Biochemist: A cysteine sits amid hydrophobic strand residues at the site where this nanobody is modelled on TATA-box-binding protein from Dothideomycetidae.

The target sequence is: MRIREPKTTALIFASGKMVVTGAKSEDDVKLASRKYTRVLQKLGFNTKFTEFKTQNIVASCDIKFPVRLEGLANRHHMFSSYESELFPGLIYCMMKPKVVLLIFVSGKLVLTGAKVREELYQAFELIYPVLSDFRKT

The starting nanobody is: QVQLQESGGGLVQAGGSLRLSCAVSGITSDDYWVYWYRQAPGKQRELVAIIYPSDITVYADSAKGRFTISRDNTKNTVYLQMDNLKPEDTAVYYCNAKLLSNRYWGQGTQVTVSS

Modelled complex:
């Protein structure tokens, strides 16, 4: 059975990509993926469920709109690092849940540092309104 | 009271290595992130490397491939391993910790690379 340690499986979600860690079975991965897809759909994302692979507590997502990173960093300076000469994305260190998000101008996200996959979903729910406030027009 | 203390600086020949340490006291969580800066005489301070929670790291172009930032949470210490040192790496190196809105500075440690 491939229900193994979190670090043995990685999943790529074709739109709103996500890597799930800590999965105990393929059914648990599918259930989590459907939950994640429904959360994105409630937020207005055009997303579809695809195969998930768990790898090192890392998830990726595409919100399908560009983001003004300087504005976001200024408003959320307590949690944000935007040093564009060192790294092209904004690094958002969310404290509750404790998740690190890499946020790119393109609207692509990487979420890492979660201990359980529910923290990834929670972090995304919390960050999405912030990203929407800084949508590039 | 939060305090940062750098150590490990000194004189080294070009091509050599040094490991700087930044001991952090007065912070009980691992939610802070650490910057290494350096300032050469007559130049502006420049950012060298950052380590974030979950061990995400970023580097300035001048440091990539030669410097490695790392963290030991059991010792509450952040390190900067500097390999293949060049005379242009000569500077005072400062660590800076950020916790939410607060930033804390060390006093710096001198690194001198002779040719």
């Amino acid at each position: 059975m491939r229900i193994r340690e979190p670090k043995t499986t990685a999943l790529i979600f074709a739109s709103g990509k996500m890597v799930v860690t800590g999965a105990k079975s393929e059914d648990d991965v599918k259930l989590a993926s459907r939950k994640y897809t429904r959360v994105l759909q409630k937020l207005g994302f055009n997303t579809k469920f695809t195969e998930f692979k768990t790898q090192n507590i890392v998830a990726s997502c595409d919100i399908k709109f560009p983001v003004r990173l300087e504005g976001l960093a200024n408003r959320h300076h307590m949690f944000s690092s935007y040093e564009s000469e060192l790294f092209p994305g904004l690094i958002y260190c969310m404290m509750k849940p404790k998740v690190v998000l890499l946020i790119f101008v393109s609207g692509k996200l990487v979420l890492t540092g979660a201990k359980v996959r529910e923290e990834l979903y929670q972090a995304f729910e919390l960050i999405y309104p912030v990203l929407s406030d800084f949508r590039k027009t | 009271q939060v305090q940062l203390q750098e150590s490990g600086g000194g004189l080294v020949q070009a091509g050599g290595s040094l490991r700087l340490s930044c001991a952090v006291s007065g912070i009980t969580s691992d939610d802070y992130w650490v910057y290494w800066y350096r300032q050469a005489p007559g130049k502006q301070r420049e950012l060298v490397a950052i380590i974030y929670p979950s061990d995400i790291t970023v580097y300035a172009d001048s440091a990539k491939g030669r410097f490695t930032i790392s963290r030991d949470n059991t010792k509450n210490t952040v390190y900067l391993q500097m390999d293949n040192l060049k005379p242009e790496d000569t500077a005072v190196y400062y660590c800076n910790a950020k916790l939410l809105s607060n930033r804390y500075w060390g006093q710096g440690t001198q690194v001198t690379v002779s040719s």

How do they meet?

Structural biologist: That cysteine, target Cys93, lies against binder Trp33, Tyr52 and Pro53. CDR2 covers the neighbouring strands, while CDR3 reaches a helix. All structures and binding changes here come from computation, not experiment. Numbering is sequential along each chain, with no antibody scheme, and both chains have a Lys98. Each mutant is compared with the parent sequence, the best design so far.

Biochemist: What does D31A/I56H/Y59L do?

Structural biologist: It is a much poorer predicted binder, with no reliable placement on the target. In the parent sequence, Asp31 forms a salt bridge with target Lys98 and touches Met95, while binder Ile56 rests on target Val100 and Thr112. Losing the charge or adding a polar ring could each hurt.

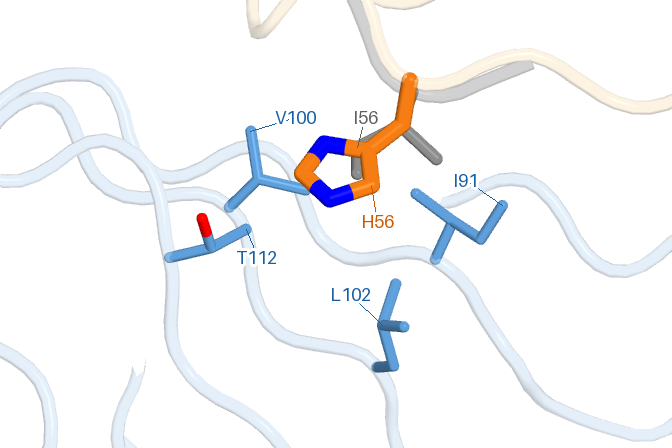
I56H is overlaid on the parent pose near target Val100 and Thr112, with the old side chain gray, the new one orange and target residues blue. These views use one predicted model apiece and draw its polar contacts as dashes; only those that persist from model to model count as bonds in the text.

Biochemist: And D31Q/Y35R/L100Y?

Structural biologist: Predicted binding is sharply reduced, and no convincing complex emerges. Gln31 cannot keep the salt bridge, and tyrosine may crowd the spot where binder Leu100 meets target Met78, Phe79 and Met95. Arg35 also brings charge near target Ser81, so the blame cannot be assigned.

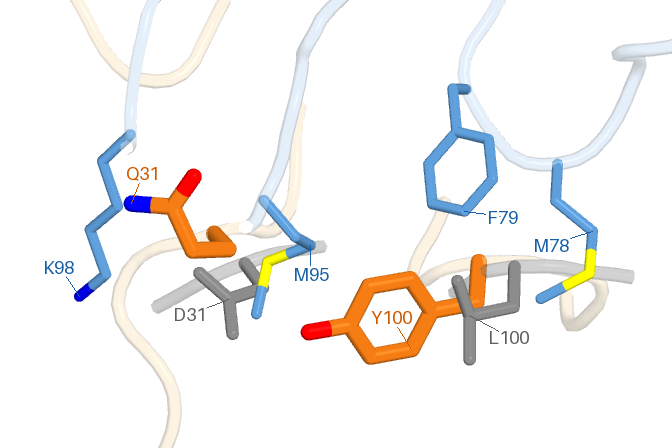
L100Y and D31Q are shown with target Met78, Phe79, Met95 and Lys98.

Biochemist: How does K98S/L100F fare?

Structural biologist: It underperforms badly in silico, and its position is uncertain. Binder Lys98 normally hydrogen-bonds to the backbone of target His77 and Met78. Serine is probably too short for that, and phenylalanine may fit less well than leucine.

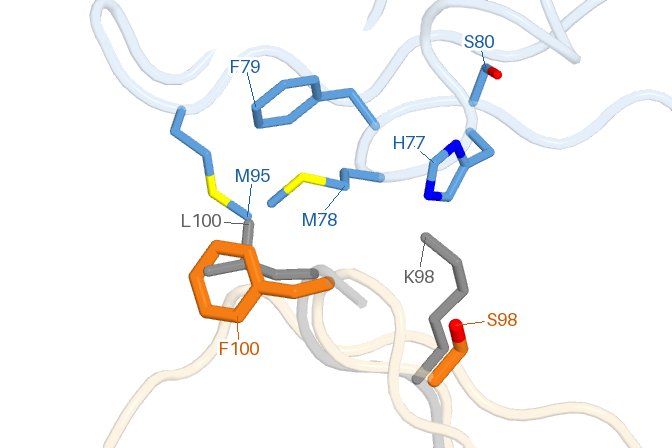
L100F and K98S are shown with target His77, Met78, Phe79 and Met95.

Biochemist: What about Y52I alone?

Structural biologist: It is predicted to bind more weakly. Binder Tyr52 hydrogen-bonds to target Ser81 and lies against Ile91 and Cys93; isoleucine reaches only target Cys93 and Val100. Contacts shift elsewhere too: binder Tyr35 gains a bond to target Ser81, while binder Asp30 loses its salt bridge. The ring and hydroxyl seem to suit this partly polar patch.

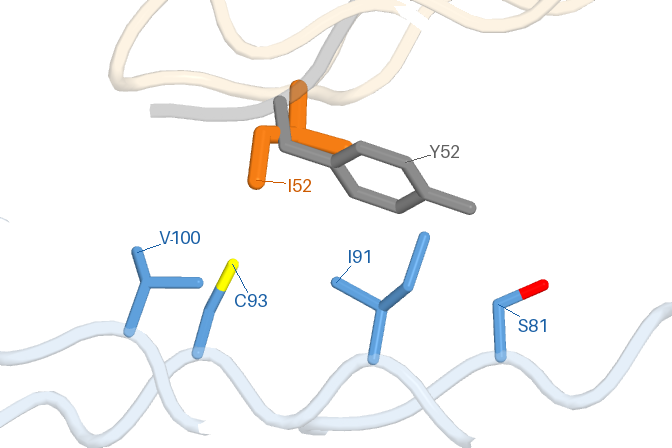
Y52I is shown with target Ser81, Ile91, Cys93 and Val100.

Biochemist: What happens with W33N?

Structural biologist: This mutant is expected to be a far weaker binder. Binder Trp33 spans target Phe79, Ser80, Ser81 and Cys93, whereas asparagine yields no dependable structure. Its amide may lack suitable partners there.

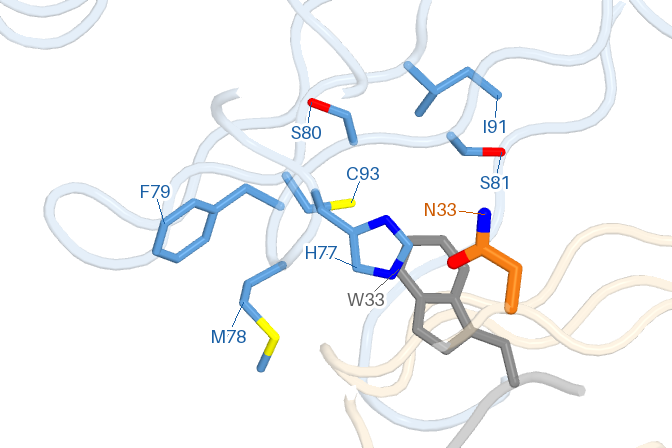
W33N is shown with target Phe79, Ser80, Ser81 and Cys93.

Biochemist: And the substitution I56M?

Structural biologist: Predicted binding is greatly reduced, leaving no trustworthy arrangement to inspect. Methionine is still hydrophobic, so shape may be what matters against target Val100 and Thr112: isoleucine is compact and beta-branched, methionine long and flexible.

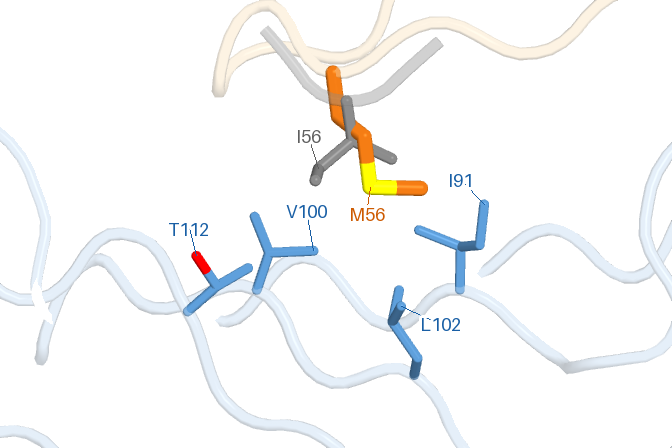
I56M is shown with target Ile91, Val100, Leu102 and Thr112.

Biochemist: What comes of W33D/V58I/L100G?

Structural biologist: It is a far poorer predicted binder, without a settled orientation. Glycine removes the side chain lying on target Met78, Phe79 and Met95, aspartate puts charge beside target Cys93, and isoleucine adds bulk against target Leu86 and Phe87. Any of these could contribute.

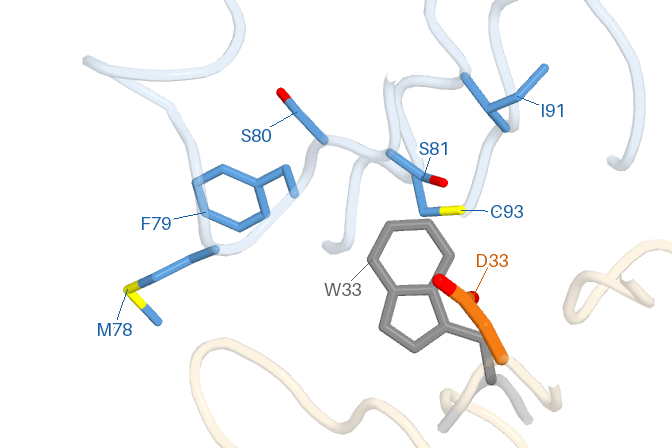
W33D is shown with target Phe79, Ser80, Ser81 and Cys93.

Biochemist: How about K98E in the binder?

Structural biologist: It is predicted to bind much more weakly, and cannot be placed with confidence. Lysine can donate hydrogen bonds to the backbone carbonyls of target His77 and Met78. Glutamate cannot, and those oxygens probably repel it.

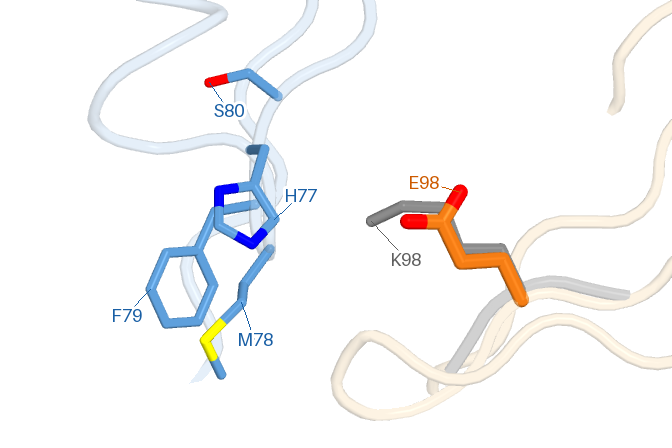
K98E is overlaid on the parent pose near target His77, Met78, Phe79 and Ser80.

Biochemist: And I56A/V58I/Y59W?

Structural biologist: This one also underperforms heavily in silico, giving no credible complex. Alanine probably falls short of target Val100, while the other substitutions enlarge side chains near target Leu86. Their effects cannot be separated.

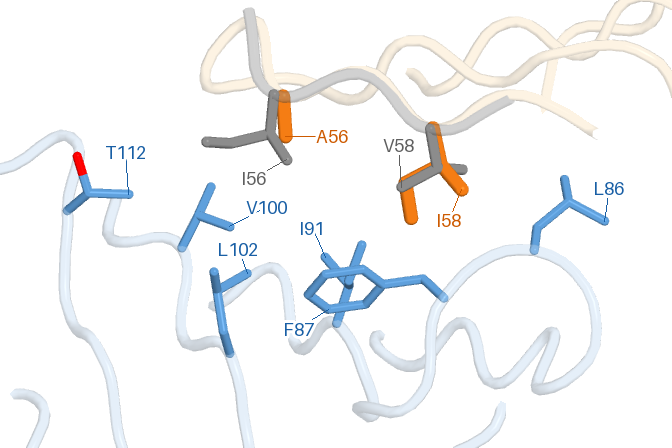
V58I and I56A are overlaid on the parent pose near target Leu86, Phe87, Val100 and Thr112.

Biochemist: What happens with W33S?

Structural biologist: Predicted binding is improved, and this mutant replaces the starting design as the parent sequence. Serine gives up tryptophan's broad contact and only grazes target Cys93. However, binder Tyr35 gains a hydrogen bond to target Ser81, and binder Lys98 trades the backbone of target Met78 for that of Ser80. Serine may let its neighbours settle, though the contacts don't explain why asparagine behaves so differently.

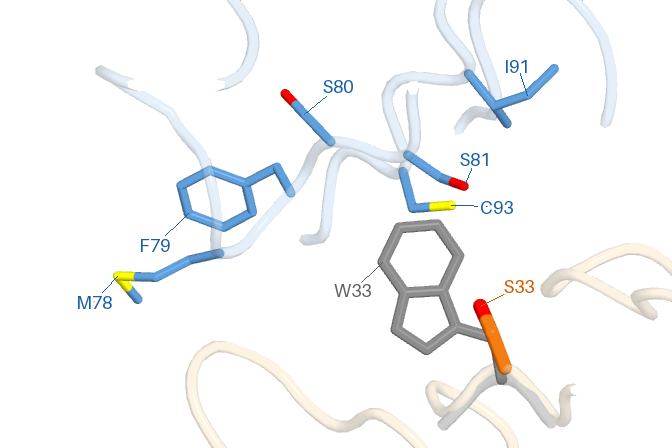
W33S is shown with target Phe79, Ser80, Ser81 and Cys93.

Biochemist: What does S54L/S101A do?

Structural biologist: It is a better predicted binder, and both substitutions carry forward. Binder Ser54 only skims the surface, but leucine lies against target Lys98, Val99, Val100 and Gly113. Binder Ala101 forfeits serine's hydrogen bond to target His77. The added hydrophobic contact plausibly outweighs that loss, although neither substitution appears alone.

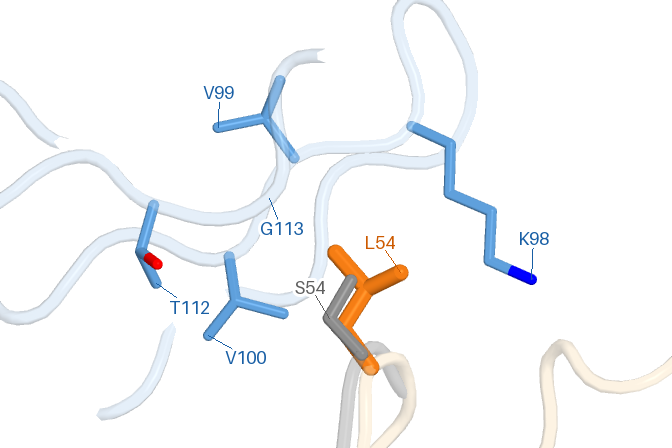
S54L is shown with target Lys98, Val99, Val100 and Gly113.

Biochemist: How does D30E/Y52N/I56F compare?

Structural biologist: It is expected to be a much weaker binder, with no clear binding geometry. Asparagine probably cannot cover target Ser81, Ile91 and Cys93 as tyrosine does, and phenylalanine may crowd target Val100. Glutamate keeps the charge facing target Lys98 but alters the reach.

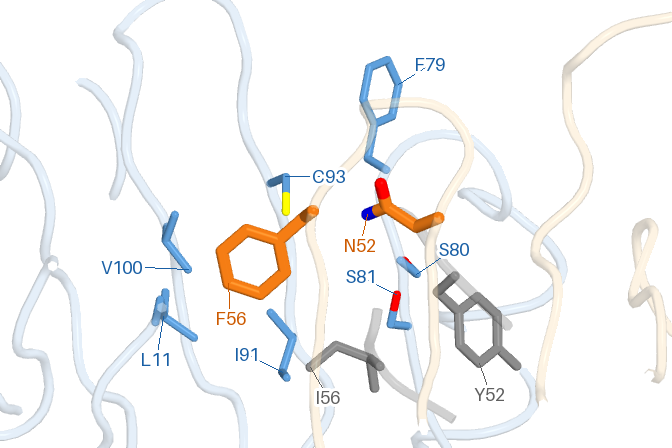
Y52N and I56F are shown with target Ser81, Ile91, Cys93 and Val100.

Biochemist: And D30S/Y59W/K98L?

Structural biologist: Predicted binding is strongly reduced. Binder Leu98 makes no lasting contact, losing lysine's bonds to the backbone of target His77 and Ser80, and binder Leu100 comes off target Phe79. Binder Ser30 offers target Lys98 a hydrogen bond in place of a salt bridge, while position 59 still just brushes target Leu86. Given K98E, losing the binder's lysine is a likely contributor.

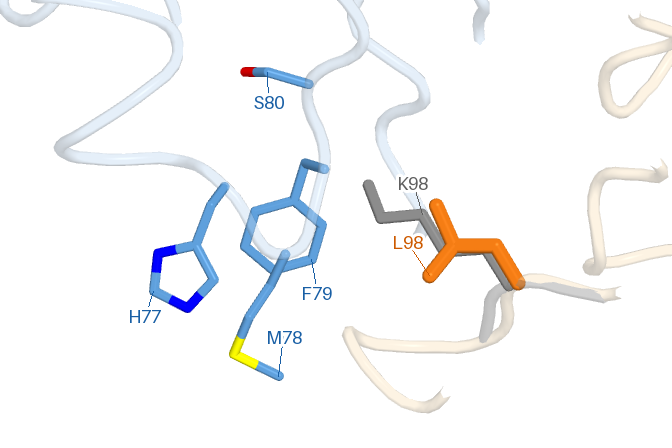
K98L is shown with target His77, Met78, Phe79 and Ser80.

Biochemist: What about D55N/I56V/Y59F?

Structural biologist: It outperforms the parent sequence in silico, and all three substitutions are kept. Binder Val56 preserves the contact with target Val100, consistent with a preference for beta-branching. Binder Asn55 lightly touches target Arg4, where aspartate had no stable partner, and binder Phe59 stays at the fringe of target Leu86. These small differences don't explain the gain.

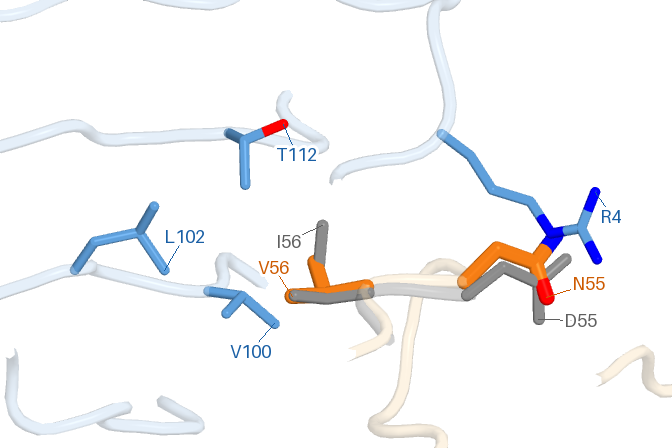
I56V and D55N are shown with target Arg4, Val100, Leu102 and Thr112.

Biochemist: How does S33E/L54A/F59Y fare?

Structural biologist: It is a poorer predicted binder, so the parent sequence stands. Alanine loses most of leucine's contact with target Lys98, Val99, Val100 and Gly113. Binder Glu33 now presses on target Cys93, and binder Asp31 gains packing against target Lys98, while position 59 remains marginal. That fits a useful role for Leu54, though glutamate's charge could also be costly.

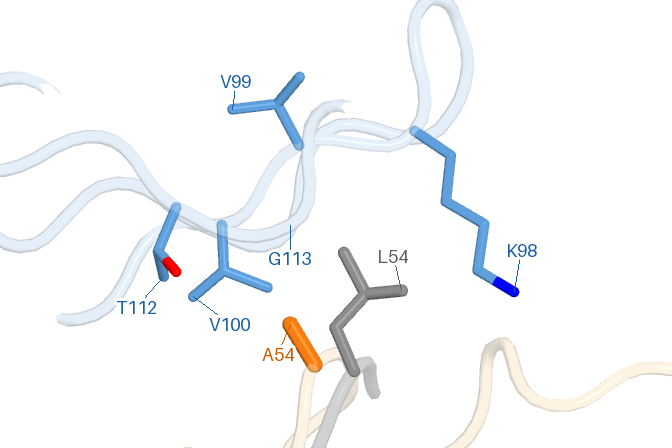
L54A is shown with target Lys98, Val99, Val100 and Gly113.

Biochemist: Which design is best overall?

Structural biologist: The one carrying W33S/S54L/D55N/I56V/Y59F/S101A. It is predicted to bind far more tightly than the starting nanobody, through a confidently modelled interface.

Its sequence is: QVQLQESGGGLVQAGGSLRLSCAVSGITSDDYSVYWYRQAPGKQRELVAIIYPLNVTVFADSAKGRFTISRDNTKNTVYLQMDNLKPEDTAVYYCNAKLLANRYWGQGTQVTVSS

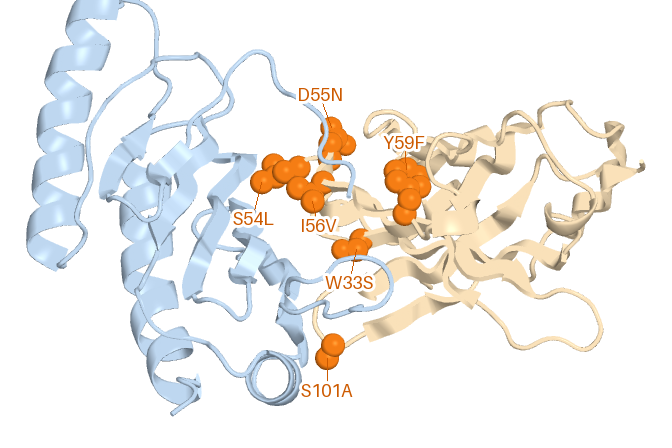
The whole final complex is shown with the target pale blue, the binder pale orange and side chains that differ from the start as orange spheres.

Biochemist: So what does this target want from a binder?

Structural biologist: The predictions favor closely fitted hydrophobic contacts flanked by polar anchors. Single substitutions support a lysine at binder position 98 to bond with the target backbone, a tyrosine at 52 to span target Ser81, Ile91 and Cys93, and a serine at 33. Position 56 appears to want isoleucine or valine against target Val100.

With less direct evidence, they favor binder Leu54 beside that same valine, binder Leu100 on target Met78, Phe79 and Met95, and binder Asp30 and Asp31 paired with target Lys98. Binder Tyr35 bonds to target Ser81, and binder Leu47, Ile50, Val58 and Ala60 surround target Leu86.

On the binder, they argue against glutamate at 98, isoleucine at 52, asparagine at 33 and methionine at 56, and more tentatively against shrinking Leu54 or Leu100. Matching a side chain's general class is not enough here, because even similar residues give very different predicted binding.